Reading a Nanobody Interface on a Clan AA Aspartic Protease

A histidine, next to a loop aspartate, marks one side of a site built mostly from strands on a Clan AA aspartic protease from a Chloroflexota bacterium. The binder is a nanobody, with both chains numbered sequentially rather than by an antibody scheme. All structures and effects here come from a prediction model, and real binding may differ.

Target sequence: MEGVVGSDLEAGFALTLCGPSGIIREVDVIVDTGFSGYLTNPPGLASALALPQQGIGESLLAYGRITHFPYFAGGVMWDDHYLAIEIDAAETTPLVGMRLLHGYRLCADVYDGGRLTIERLP

Starting nanobody: DVQLVESGGGLVQPGGSLRLSCAASESDYLSSSQAWYRQGPGEQRELVAVISRDDVTAYADSVKGRFTISRDNAKNMVYLLMSNLRPEDTAVYYCNRRRQPPWGQGTQVTVSS

Modelled complex:
Amino acid sequence: MEGVVGSDLEAGFALTLCGPSGIIREVDVIVDTGFSGYLTNPPGLASALALPQQGIGESLLAYGRITHFPYFAGGVMWDDHYLAIEIDAAETTPLVGMRLLHGYRLCADVYDGGRLTIERLP
Amino acid sequence: DVQLVESGGGLVQPGGSLRLSCAASESDYLSSSQAWYRQGPGEQRELVAVISRDDVTAYADSVKGRFTISRDNAKNMVYLLMSNLRPEDTAVYYCNRRRQPPWGQGTQVTVSS
């Protein structure tokens, strides 16, 4: 899978998301190696895909603050396969986390216009 | 470099049907995840349908129930069967893996009333 590093030095690529009814959206996502989950979506995108809410998650922020967020069941077309995942609500550009990247080599040329590659490890 | 060739487009009346075909220069290219995109006049390319390597299919909301993506690995072909066509389906249709080069020339579908 290939993408690009933007002018803000964020590594991004296109990802196809699937709702349970078979509805798709193609979205631009940002790789976040500091996020240990699968994927985040803004609430509007979760609604557009009719994602069923699975529950409320908790995240421990800096200095012991706890925040709550809904999480959803959804699908992603990942490395030629459909993958059923948990999707966390967040009011940001969708983030791809380390749980999706598990078993992949992530390589980024960190400058504006640099190449991002995500390749399966042997 | 793989070359993609889309075919099967044409002029059709509303309510009509067409089957689009996608061929690739490399036989294993179409056995992976594939998609159909379309681009209307003055519009951006939009994703229409996807098929995974495991034959899981999904569709844009605007075409679900009317369009069917399929693959025939023996013939090295990917298809888009379009039924109940509407004027808003008028576009150039492309097969592509992930909205990235290489792109074929596309095939024009025109639905005119």

Every change is made in the nanobody, and each mutant is built from and compared with the current lead, initially the starting design.

Problem: What follows from Arg99Tyr, in CDR3?

Solution: Predicted affinity falls sharply. Arg99 lies against the target's Glu26 and forms salt bridges with Glu26 and Asp28. Tyrosine removes the charge and adds a broad, rigid ring that may fit poorly here. The mutant cannot be placed reliably, so the cause is uncertain.

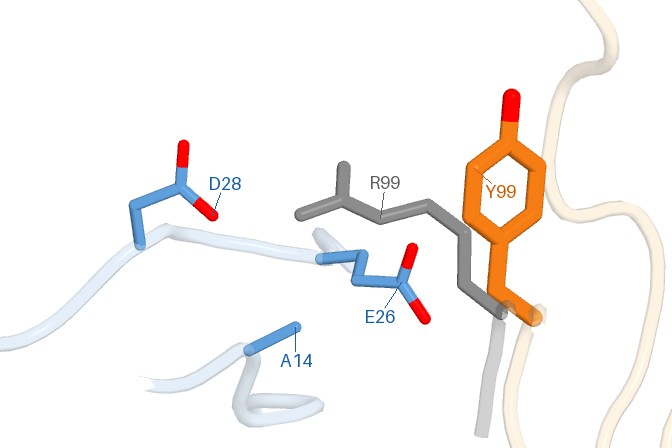
Arg99Tyr beside target Ala14, Glu26 and Asp28, with the old side chain gray, the new one orange and target residues blue. Each close-up shows one of several predicted models, with close polar atoms joined by dashes; the text follows the consensus of the predictions, so the two can differ.

Problem: How do Ser52Arg and Tyr59Asn, both in CDR2, fare together?

Solution: The modelled interaction gets much weaker. Ser52 nestles against target Met77 and His81, where a long arginine may lack room. Tyr59 makes backbone hydrogen bonds with target Gly22 and Ile24. No dependable pose emerges, and the effects of the two changes cannot be separated.

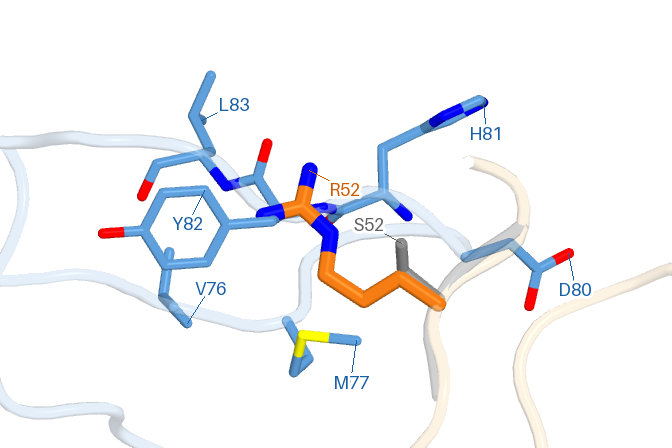
Ser52Arg, laid onto the earlier design's pose, near target Met77, Asp80, His81 and Tyr82.

Problem: What does Ser33Pro do in CDR1?

Solution: It is predicted to impair binding. Ser33 touches the target's Asp80. Proline restricts the backbone and removes its amide hydrogen, which could distort the loop, although the mutant's position is too uncertain to confirm this.

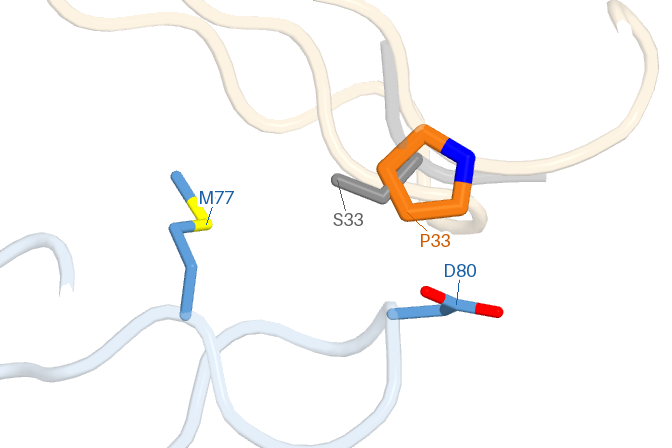
Ser33Pro with target Met77 and Asp80.

Problem: Where does Asp54His, in CDR2, leave the design?

Solution: It scores far below the current lead. Asp54 forms a hydrogen bond with the target's His81. A carboxylate suits a histidine partner, and a second imidazole ring may fail to reproduce that bond. This remains an inference, since the model settles on no clear arrangement.

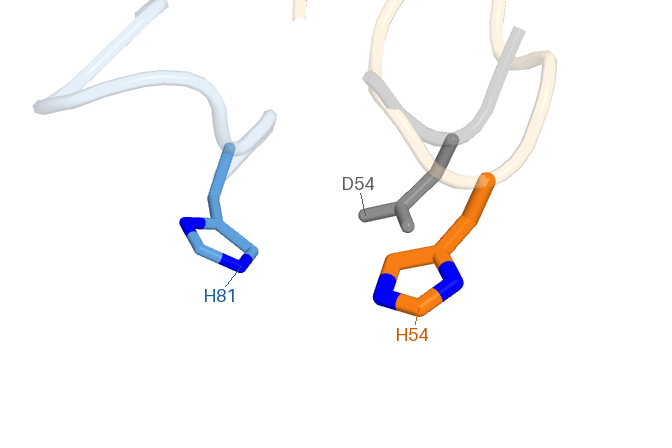
Asp54His with target His81.

Problem: What happens with Tyr59Leu, in CDR2?

Solution: Predicted affinity decreases, and the pose becomes unreliable. Tyr59 bonds to target Gly22 and Ile24 through its backbone, which leucine could also do, so the contacts do not explain the result. Perhaps the aromatic ring helps hold this stretch of the nanobody in shape.

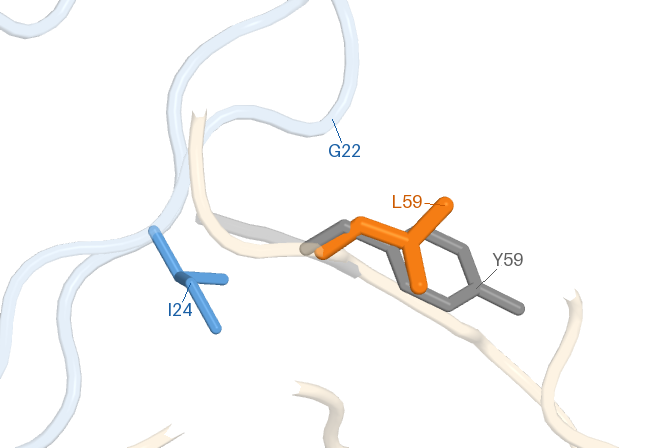
Tyr59Leu with target Gly22 and Ile24.

Problem: What if Tyr59Leu is combined with Arg99Trp?

Solution: Predicted affinity drops steeply, and no trustworthy complex is found. The pair alters both the residue bonded to target Gly22 and Ile24 and the one facing target Glu26 and Asp28. Leucine alone is less costly, which suggests that tryptophan, another bulky aromatic at position 99, adds to the loss.

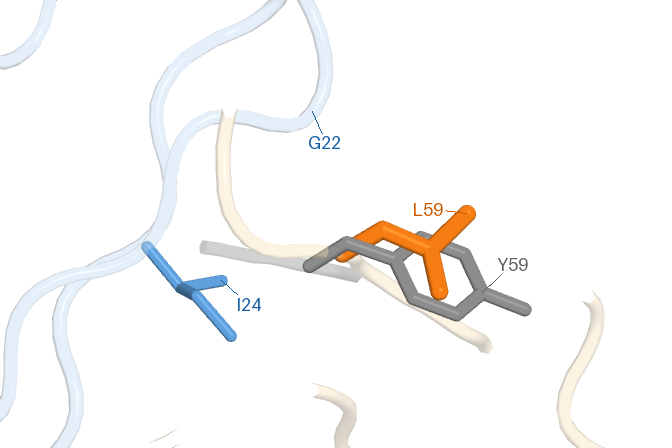
The Tyr59Leu change of this double mutant, with target Gly22 and Ile24.

Problem: What is the effect of Ser52Tyr with Asp54Asn?

Solution: The pair is predicted to impair binding severely. Tyrosine may crowd target Met77 and His81, which the small serine touches, while asparagine removes the charge from the side chain bonded to His81. With the binding mode unresolved, either change or both could be responsible.

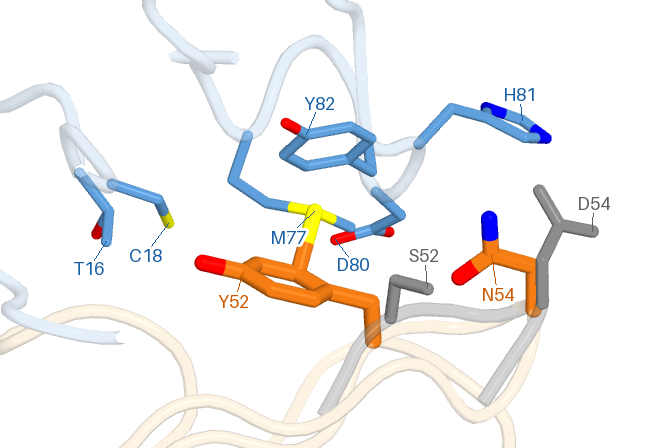
Ser52Tyr and Asp54Asn near target Met77, Asp80, His81 and Tyr82.

Problem: How does the design respond to Ser52Gly together with Arg97Tyr, in CDR3?

Solution: The modelled interaction becomes far weaker. Glycine removes the side chain that meets target Met77 and His81 and may loosen CDR2. Arg97 only grazes target Asp80, but its charge or its role within the nanobody could matter. The mutant has no reliable placement, and neither change can be singled out.

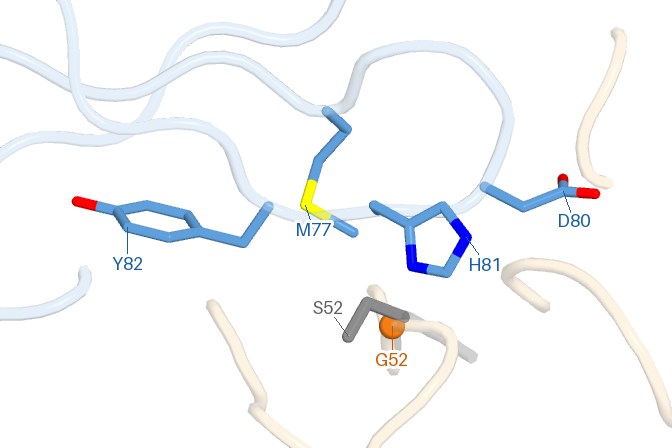
Ser52Gly, laid onto the earlier design's pose, near target Met77, Asp80, His81 and Tyr82.

Problem: What comes of Val50Ser, in CDR2?

Solution: Predicted affinity decreases greatly. Val50 rests against two hydrophobic target residues, Ile24 and Met77. A smaller, polar serine probably covers that patch poorly, though the model gives no firm pose to inspect.

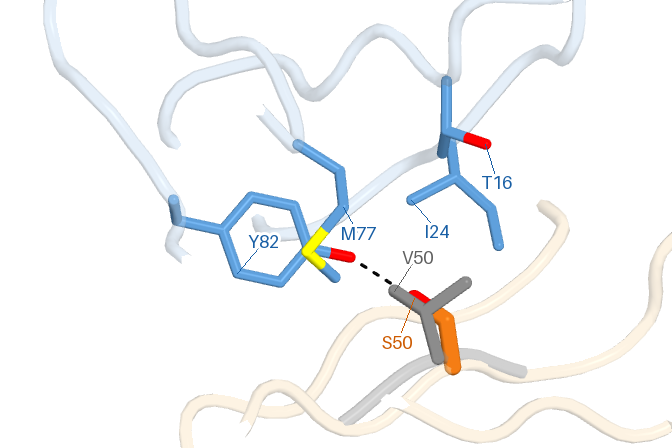
Val50Ser with target Thr16, Ile24, Met77 and Tyr82.

Problem: What does Ser33Leu do in CDR1?

Solution: Predicted affinity rises. Where serine touches only the target's Asp80, leucine keeps that contact and also reaches Met77. The longer hydrophobic side chain plausibly buries more of the methionine, without proline's backbone restriction. This mutant becomes the current lead.

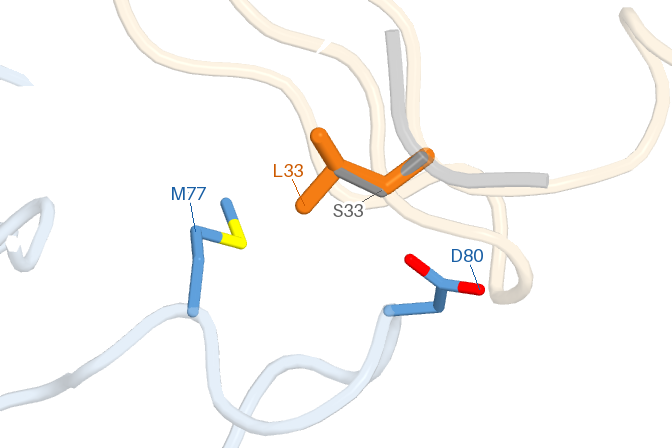
Ser33Leu with target Met77 and Asp80.

Problem: How do Ala58Gly, in CDR2, and Pro101Gly, in CDR3, perform together?

Solution: The mutant scores above the current lead. Ala58 sits against target Gly22 and Ile24, which glycine merely brushes. Neither residue at position 101 holds a steady target contact, and the nanobody's Gln100 loses its hydrogen bond to the backbone of target Glu2. These contacts do not explain the gain, and neither change can be credited alone. Both join Leu33 in the current lead.

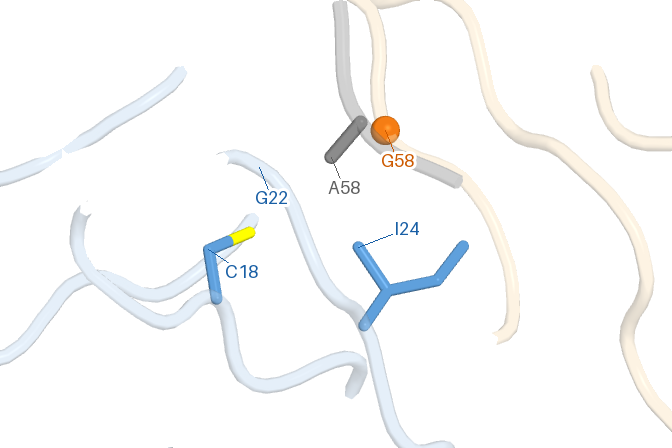
Ala58Gly with target Cys18, Gly22 and Ile24.

Problem: What follows from Arg53Tyr, in CDR2?

Solution: Predicted affinity is about the same. Both residues lie against target Asp80 and His81 and make a backbone hydrogen bond with Asp80. The position therefore seems to depend more on its backbone and side-chain contact than on positive charge. Arg53 is retained.

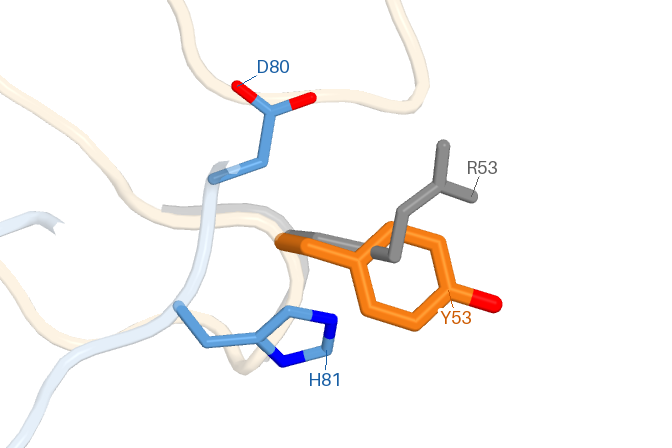
Arg53Tyr with target Asp80 and His81.

Problem: What is the result of Arg99Pro?

Solution: The mutant scores level with the current lead. Proline gives up the salt bridges to target Glu26 and Asp28, but still touches Glu26 and adds contact with target Ala14. The bridges thus appear dispensable in this design, hinting that the earlier aromatics suffer from their shape rather than lost charge alone. Arg99 stays.

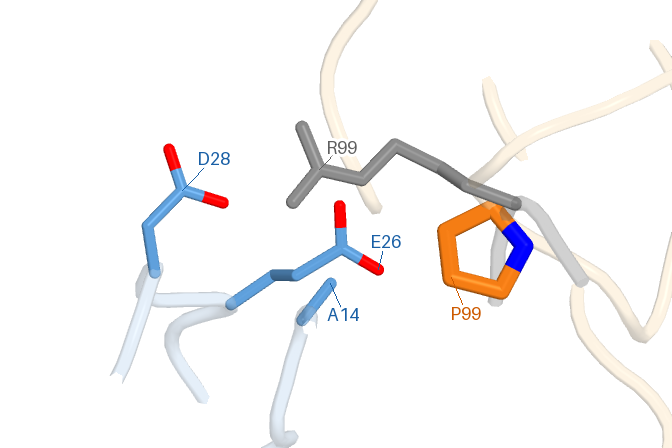
Arg99Pro with target Ala14, Glu26 and Asp28.

Problem: How does Ser52Met fare?

Solution: The modelled interaction gets much weaker. Methionine keeps serine's contacts with target Met77 and His81 and adds Asp80, but its neighbors pay for it. The nanobody's Leu33 loses Met77, while its Arg53 loses both the backbone bond to Asp80 and contact with His81. The larger side chain appears to wedge the surfaces apart, so Ser52 is kept.

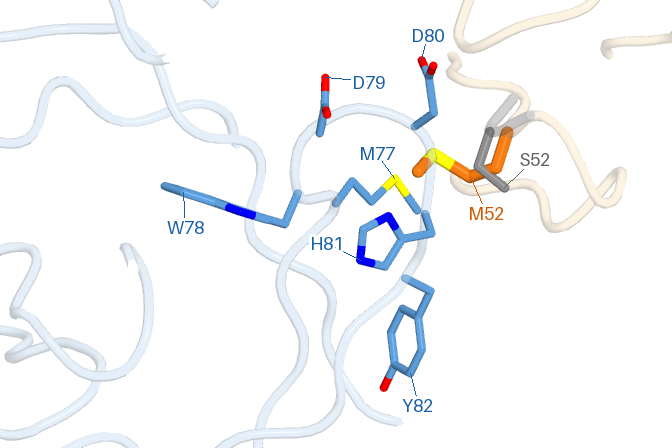
Ser52Met near target Met77, Asp80, His81 and Tyr82.

Problem: What does Gly58Lys do?

Solution: Predicted affinity falls a long way. Glycine only skims target Gly22 and Ile24, whereas lysine reaches Cys18, Ile24 and Tyr82. Meanwhile the nanobody's Leu47 loses target Thr16, Val50 loses Ile24, and Tyr59 loses its backbone bond to Gly22. A long, charged side chain probably disrupts the close fit on this largely nonpolar patch. Gly58 remains.

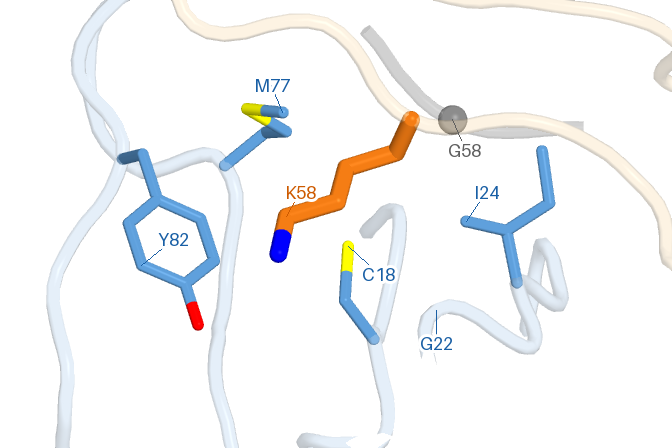
Gly58Lys with target Cys18, Gly22, Ile24, Met77 and Tyr82.

Problem: What happens with Arg98Asn, in CDR3?

Solution: It is predicted to improve binding. In the current lead, Arg98 touches target Met77 and hydrogen-bonds to its backbone, while asparagine bonds to target Thr16 instead. The nanobody's Gln100 regains its bond to the backbone of target Glu2, and Arg99 loses its salt bridge to target Asp28. The shorter polar side chain may let CDR3 settle more comfortably, and the change is kept.

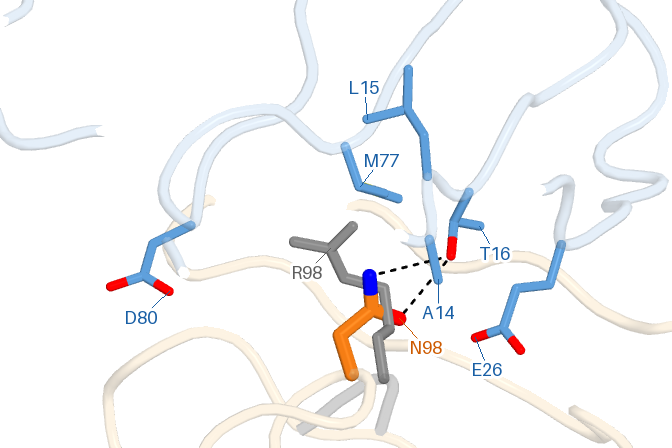
Arg98Asn near target Thr16, Glu26 and Met77.

This last mutant is the best design overall. It carries Ser33Leu, Ala58Gly, Arg98Asn and Pro101Gly, scores far above the starting design, and has a confidently modelled interface.

Final nanobody: DVQLVESGGGLVQPGGSLRLSCAASESDYLSSLQAWYRQGPGEQRELVAVISRDDVTGYADSVKGRFTISRDNAKNMVYLLMSNLRPEDTAVYYCNRNRQGPWGQGTQVTVSS

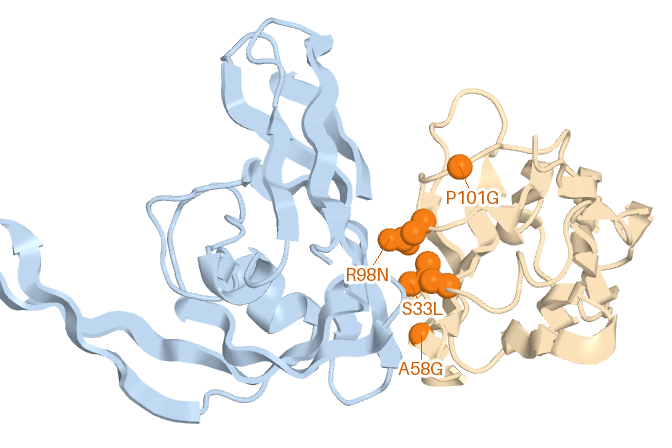
The whole final complex, with the target pale blue, the nanobody pale orange and side chains that differ from the start as orange spheres.

The predictions favor hydrophobic cover for the target's Ile24 and Met77, supplied by the nanobody's Leu33, Leu47, Val50 and Val56. They favor backbone hydrogen bonds from binder position 53 to target Asp80 and from Tyr59 to target Gly22 and Ile24. Among polar side chains, they favor Asp54 facing target His81 and Asn98 facing target Thr16. The nanobody's Tyr37, Lys64 and Gln100 also bond to target Glu26 and the backbones of Ser21 and Glu2, respectively, though their importance is untested.

Binder positions 52 and 58 appear to need small residues, with serine preferred at 52 and glycine or alanine fitting at 58. Positive charge seems optional at 53 and 99. The predictions argue against long side chains at 52 and 58, large aromatics at 99, proline at 33, serine at 50, histidine at 54 and leucine at 59. Above all, they disfavor new contacts that come at the expense of neighboring backbone bonds and hydrophobic fit.